Engineer: The target is a DUF3467 domain-containing protein from a Deltaproteobacteria bacterium: MAEKENLGNEEAQEERGTGTQVRIKFNTGNLKSSYVNFCNVTSTREEVILNFGLNKDWDRSQREIQVDLEHRLILSPFAAKRLHIMLTNLLDNYERRFGKINIEPVERTGIQH

The starting minibinder is: NSEVLLRLEEEIDGTTYAAVAELLPDGKFSIMLSAESEDGANVQAMELPGEATEENIEIVKERAVIMYEKFIEENQ

Co-folded model of the target and the binder:
């Protein structure tokens, strides 16, 4: 009988992998997506804290702007640095294809308009 | 290209505070605030939808000032 089992090998190979290689499995059953238009970043020597939220209700008659904070991510400085590198590379590629994204840096010394 | 509507900066007790309000090319307004010292940083960015009317521009500028003043108070 030809399609004889390499019985058990499937399960063993799956558990052991291919030698020294590690395979990443993403479990996405509880993955949620949120649109955000608010970001707050705080840093110390030990941590980078990202707060993301949504300004859902901008009522121009009110003096207060409400932001629903939905996600707080706490990263090591190394993880934050890697995120920075990944975003920089992605936006560089974007800008080569679609043109420069011009936004003003907040830390510029300027004259009030 | 963006249009800067308001820019503020000052230093208090070794912390540099800054604010920028902009009208972005996609028609949204943006307000950014920062506080930076040798001990750390606190940066905030927010987009606001709305048409670039004279009325809305003045409202955003007024709110940016209010947000900046509150931001300084909360970070001291």
């Amino acid at each position: 009988m030809a399609e004889k089992e390499n019985l058990g090998n499937e399960e063993a190979q799956e558990e052991r992998g291919t030698g020294t290689q590690v395979r990443i499995k993403f479990n996405t059953g509880n993955l949620k997506s949120s649109y955000v238009n608010f970001c707050n970043v705080t840093s110390t020597r030990e941590e980078v804290i990202l707060n993301f939220g949504l300004n859902k209700d901008w009522d121009r008659s009110q003096r207060e702007i409400q932001v629903d904070l939905e996600h707080r991510l706490i990263l090591s400085p190394f993880a934050a640095k890697r995120l920075h590198i990944m975003l920089t590379n992605l936006l560089d590629n974007y800008e080569r294809r679609f043109g420069k994204i011009n936004i003003e840096p907040v830390e510029r010394t300027g004259i009030q308009h | 290209n963006s249009e800067v509507l308001l820019r503020l900066e000052e230093e208090i007790d070794g912390t540099t505070y800054a604010a920028v309000a902009e009208l972005l090319p996609d028609g949204k307004f943006s307000i950014m605030l920062s506080a930076e010292s040798e001990d750390g940083a606190n940066v905030q960015a927010m987009e606001l939808p709305g048409e670039a009317t004279e009325e809305n521009i003045e409202i955003v500028k007024e709110r940016a000032v209010i947000m900046y003043e509150k931001f300084i108070e909360e970070n001291q």

Where do they meet?

Analyst: Binder strand 4 pairs backbone to backbone with target strand N37 to S43. Binder helix 1 meets the target loop around W58, R60 and I65, while strands 1 to 3 hold the target's tail around E104 to R108. These structures, and every effect on binding, are computed predictions rather than measurements.

Engineer: Binder V43 pairs with target V41, and binder R63 hydrogen-bonds to the target backbone at D59, R60 and Q62. How would V43I+R63L fare?

Analyst: Likely on par with the start, which remains the current lead. I43 keeps the pairing, and L63 rests against target W58, R63 and I65, perhaps offsetting the lost hydrogen bonds with nonpolar contact.

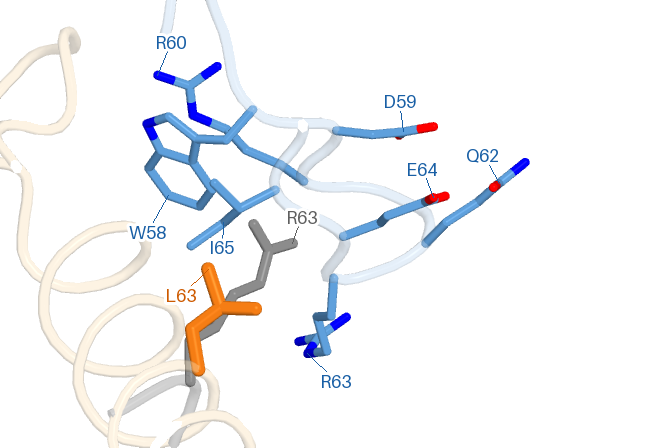
R63L near target W58, R63 and I65, with the old side chain gray, the new orange and target residues blue. Dashes in these pictures mark polar contacts in a single prediction; the text goes by what most predictions agree on, which may be fewer bonds.

Engineer: Binder N1 hydrogen-bonds to target N102, and E9 grazes target R108. Would N1Q+E9M be an upgrade?

Analyst: No, a large predicted downgrade. The mutant cannot be placed reliably, so contacts offer no explanation.

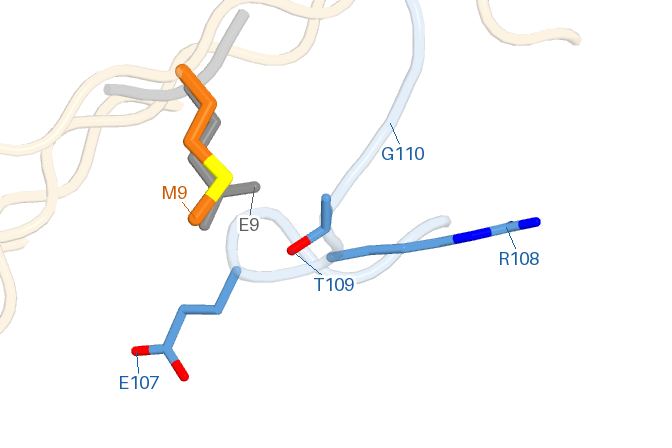
E9M overlaid on the earlier pose, near target R108 and T109.

Engineer: Binder N42 hydrogen-bonds to target N40 and T42. Does N42F+R63V, which also replaces the loop-binding arginine, enhance binding?

Analyst: No, predicted binding is diminished. F42 lies against the same partners, and V63 against target W58 and I65. Packing may not repay the hydrogen bonds lost at both positions.

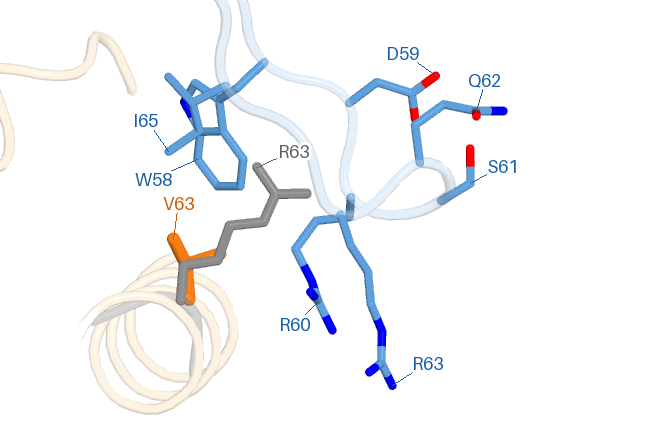
R63V near target W58 and I65.

Engineer: How would V20P+G40Q+N42K fare? Binder V20 touches target V106, G40 skims target S43, and N42 bonds to target N40 and T42.

Analyst: Likely far worse, with no dependable arrangement. Proline may disrupt binder strand 2, though its effect isn't isolated.

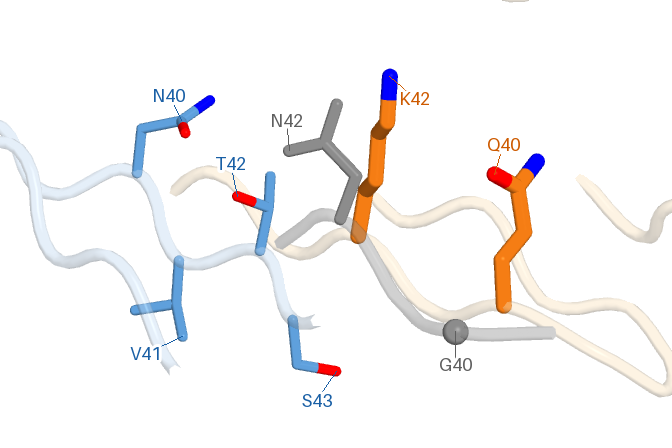
N42K and G40Q beside target N40 to S43.

Engineer: Suppose we take V43L+I59T, where binder V43 pairs with target V41 and I59 leans on target R60. An upgrade?

Analyst: More of a wash, as modelled. T59 touches target W58 and R60. L43 keeps the pairing, presumably because those bonds use its backbone.

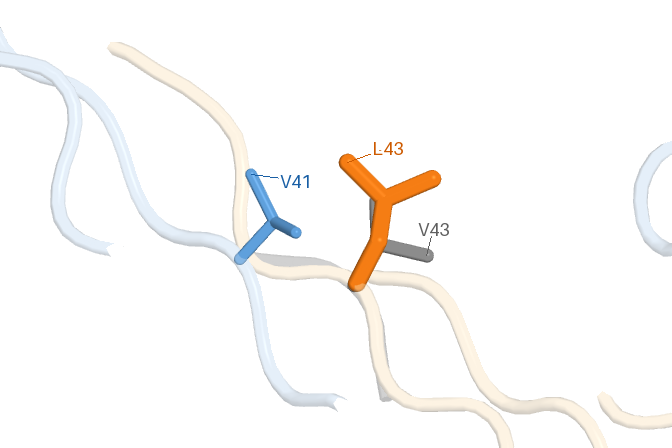
V43L beside target V41.

Engineer: Binder E9 and P49 only brush target R108 and W58, respectively. Is binding enhanced by E9T+P49L?

Analyst: No, it is predicted to be essentially unaltered. T9 has no lasting contact. L49 gains a backbone hydrogen bond to target W58 while binder S34 loses target V106, possibly an even trade.

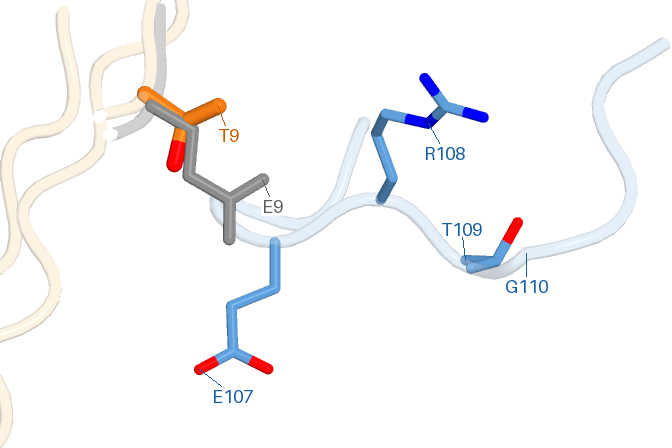
E9T near target R108 and T109.

Engineer: Binder A41 pairs with target S43, and L48 sits against target W58 and I65. How would A41Q+L48S do?

Analyst: Likely level with the current lead. Q41 loses that pairing and S48 keeps only W58. New contacts, including a salt bridge from binder E62 to target R60, may compensate.

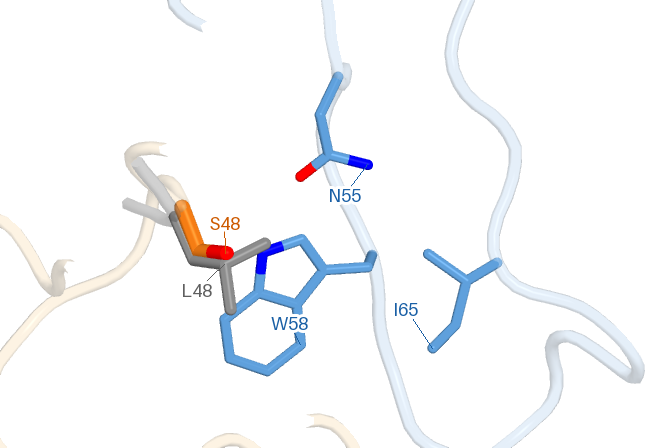
L48S near target N55, W58 and I65.

Engineer: Binder M46 touches target F38, N55 and I65. Would M46I+R63L, again removing the arginine's loop bonds, be an upgrade?

Analyst: A predicted wash. I46 loses target I65, but binder L63 and M67 both touch it, so the packing may simply be redistributed.

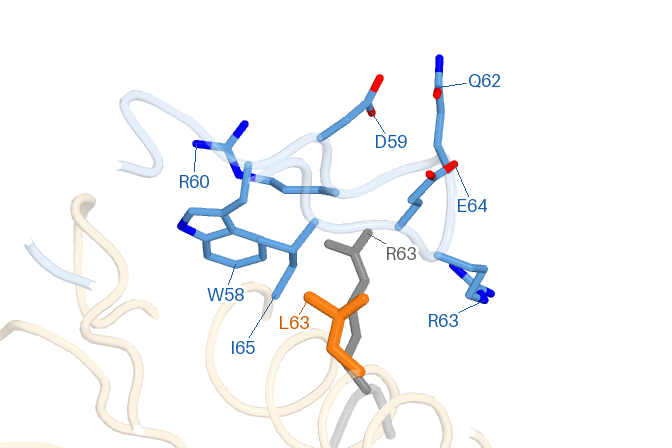
R63L near target W58, R63 and I65.

Engineer: Binder E9 grazes target R108, and E22 hydrogen-bonds to target E104's backbone. Does E9Y+E22D enhance binding?

Analyst: No, expected binding is greatly diminished, with no trustworthy placement. The shorter aspartate might miss that backbone, but either mutation could be responsible.

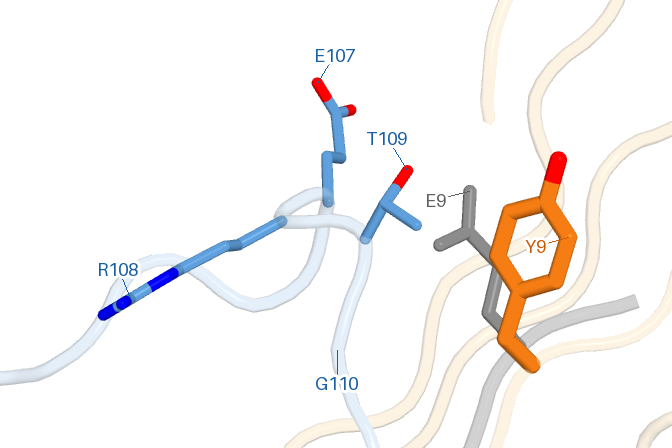
E9Y overlaid on the earlier pose, near target R108 and T109.

Engineer: How would A41Q+P49F+M67Y fare? Binder A41 pairs with target S43, while P49 and M67 lightly touch target W58 and I65.

Analyst: Likely much worse, and the complex is uncertain. A41Q is tolerated alongside L48S, so the aromatics may be crowding the target loop.

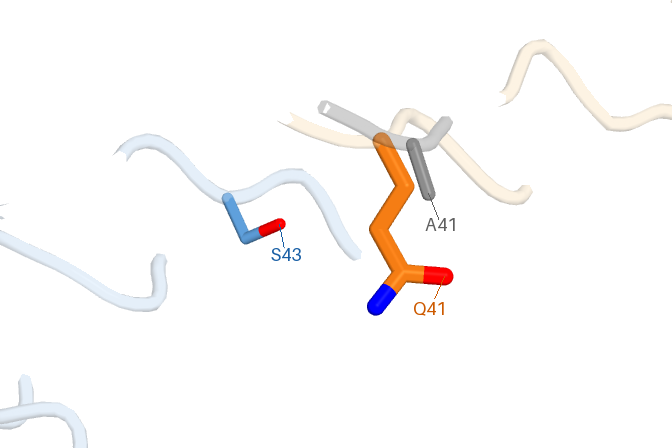
A41Q beside target S43.

Engineer: Binder N56 hydrogen-bonds to target R60, and E9 skims target R108. Would E9T+N56D be an upgrade?

Analyst: Yes, a predicted upgrade, and it becomes the current lead. D56 forms a salt bridge with target R60 and touches target W58, while T9 only brushes target T109. Charge pairing is the likelier cause, since E9T with P49L changes little.

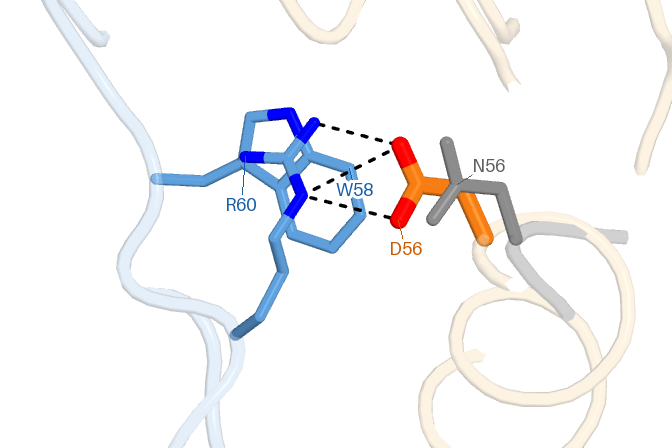
N56D near target W58 and R60.

Engineer: On that background, does E22R+E47D enhance binding? Binder E22 bonds to target E104's backbone despite their like charges, and E47 pairs with target N37.

Analyst: No, modelled binding is diminished. D47 keeps the pairing. R22 touches target I103 and E104 without the hydrogen bond, and binder V4 and R7 each lose a tail contact. Those contacts may matter more than relieving repulsion.

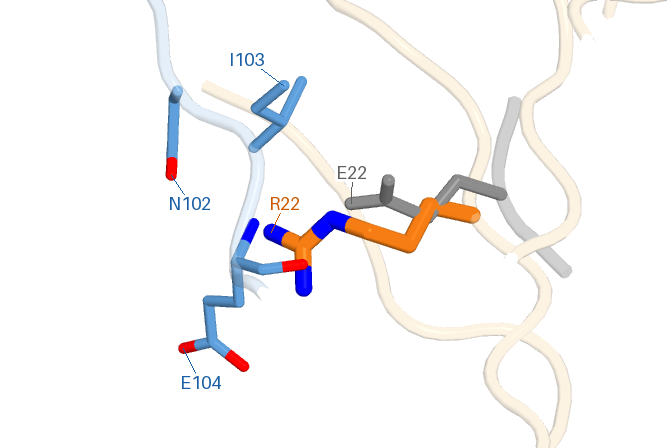
E22R near target N102, I103 and E104.

Engineer: Binder R63 still bonds to the target loop, while binder E73 has no stable contact. How would R63F+E73K fare?

Analyst: Likely on par, so the current lead stays. K73 remains uninvolved. F63 meets target W58, R63, E64 and I65, apparently an even exchange for the hydrogen bonds.

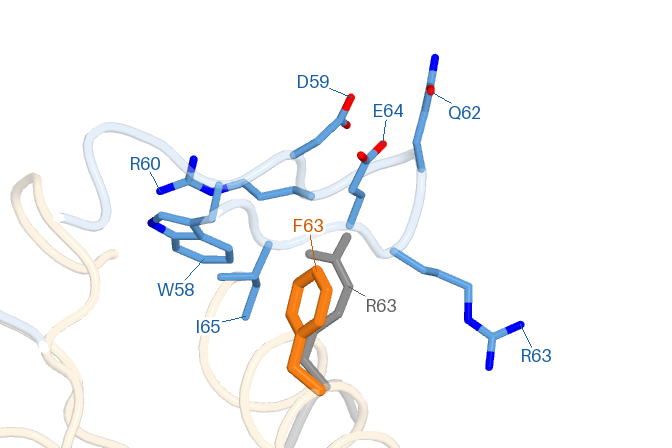
R63F near target W58, R63, E64 and I65.

Engineer: Suppose V43Y+R63W replaces that arginine and the valine paired with target V41. An upgrade?

Analyst: Yes, by prediction, and both carry forward. Y43 keeps the pairing and adds packing against target V41, while W63 lies against target I65. The large rings may bury more nonpolar surface, though neither earns the credit alone.

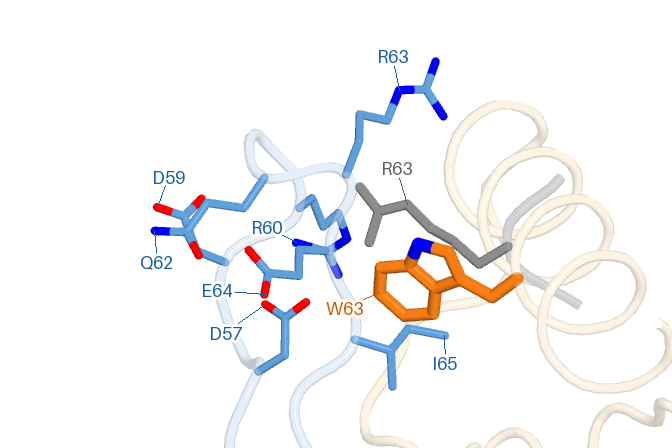
R63W near target R63, E64 and I65.

Engineer: Binder S34 touches target V106, E47 pairs with target N37, and V60 now lacks a steady partner. Does S34L+E47N+V60L enhance binding?

Analyst: Yes, computed binding is enhanced, making this the current lead. L34 spans target V106 and R108, L60 reaches target W58, and N47 keeps the backbone bonds. The leucines plausibly fill gaps, although binder Y43 loses its packing against target V41.

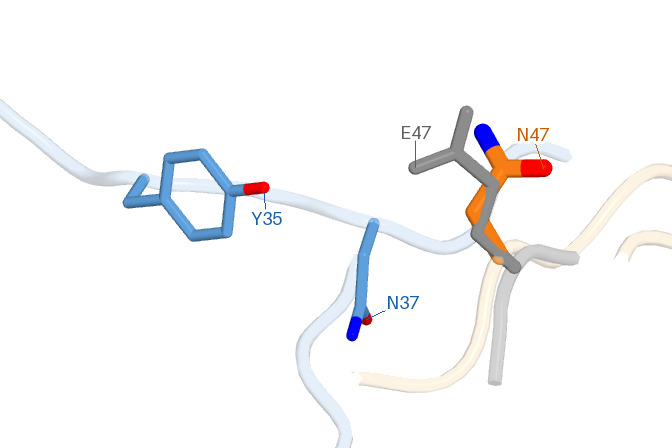
E47N near target Y35 and N37.

Engineer: How would L6M+L48M+E62M fare? Binder L6 touches target H113, L48 meets target N55, W58 and I65, and E62 forms a salt bridge with target R63.

Analyst: Likely better, so all three are kept. Yet M6 loses steady contact, M48 retains only W58, and M62 merely grazes target R63. Binder M46 regains target N55, but the contacts don't explain the gain.

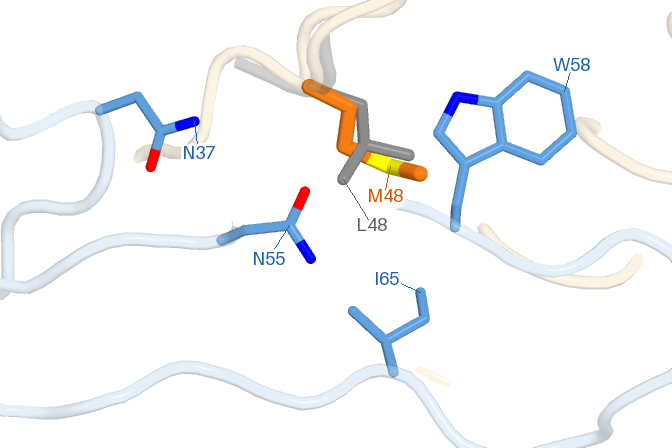
L48M near target N55, W58 and I65.

Engineer: Binder L60 touches target W58, and W63 covers target W58, E64 and I65. Would restoring the original residues with L60V+W63R be an upgrade?

Analyst: No, a large predicted downgrade. Both still touch target W58, and binder R63 keeps target I65, but binder T9, Q44 and P49 lose hydrogen bonds. The bulkier nonpolar pair may help seat the whole interface.

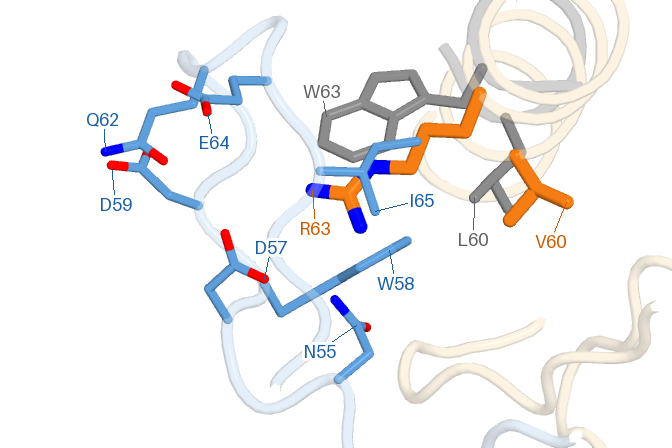
W63R and L60V near target W58, E64 and I65.

Engineer: Which design comes out best?

Analyst: The one carrying L6M+E9T+S34L+V43Y+E47N+L48M+N56D+V60L+E62M+R63W, predicted to bind far better than the start: NSEVLMRLTEEIDGTTYAAVAELLPDGKFSIMLLAESEDGANYQAMNMPGEATEEDIEILKMWAVIMYEKFIEENQ

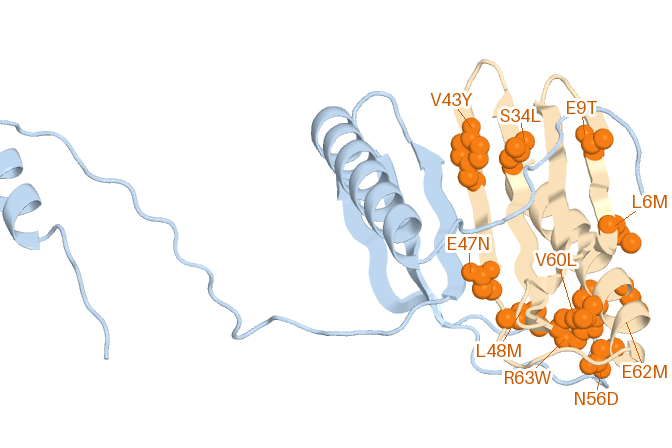
The final complex, with the target pale blue, the binder pale orange and side chains that differ from the start as orange spheres.

Engineer: So what does this target want from a binder?

Analyst: The predictions favor three anchors. On binder helix 1, they prefer bulky nonpolar L60 and W63 together over the target's W58 and I65 patch, with acidic D56 facing target R60.

On strand 4, binder positions 43, 45 and 47 pair with target V41, C39 and N37. These are backbone bonds, and position 43 accepts several hydrophobic side chains. Alongside them, polar binder N42 bonds to target N40, and nonpolar M46 covers target F38.

At the tail, nonpolar binder V20, M32 and L34 surround target V106, while binder R7, T9 and E22 hydrogen-bond to the target backbone.

Mutants with proline in strand 2, replacements for binder E22 or N42, methionine or tyrosine at 9, or aromatics at both 49 and 67 are disfavored, though each of those warnings rests on combined mutations.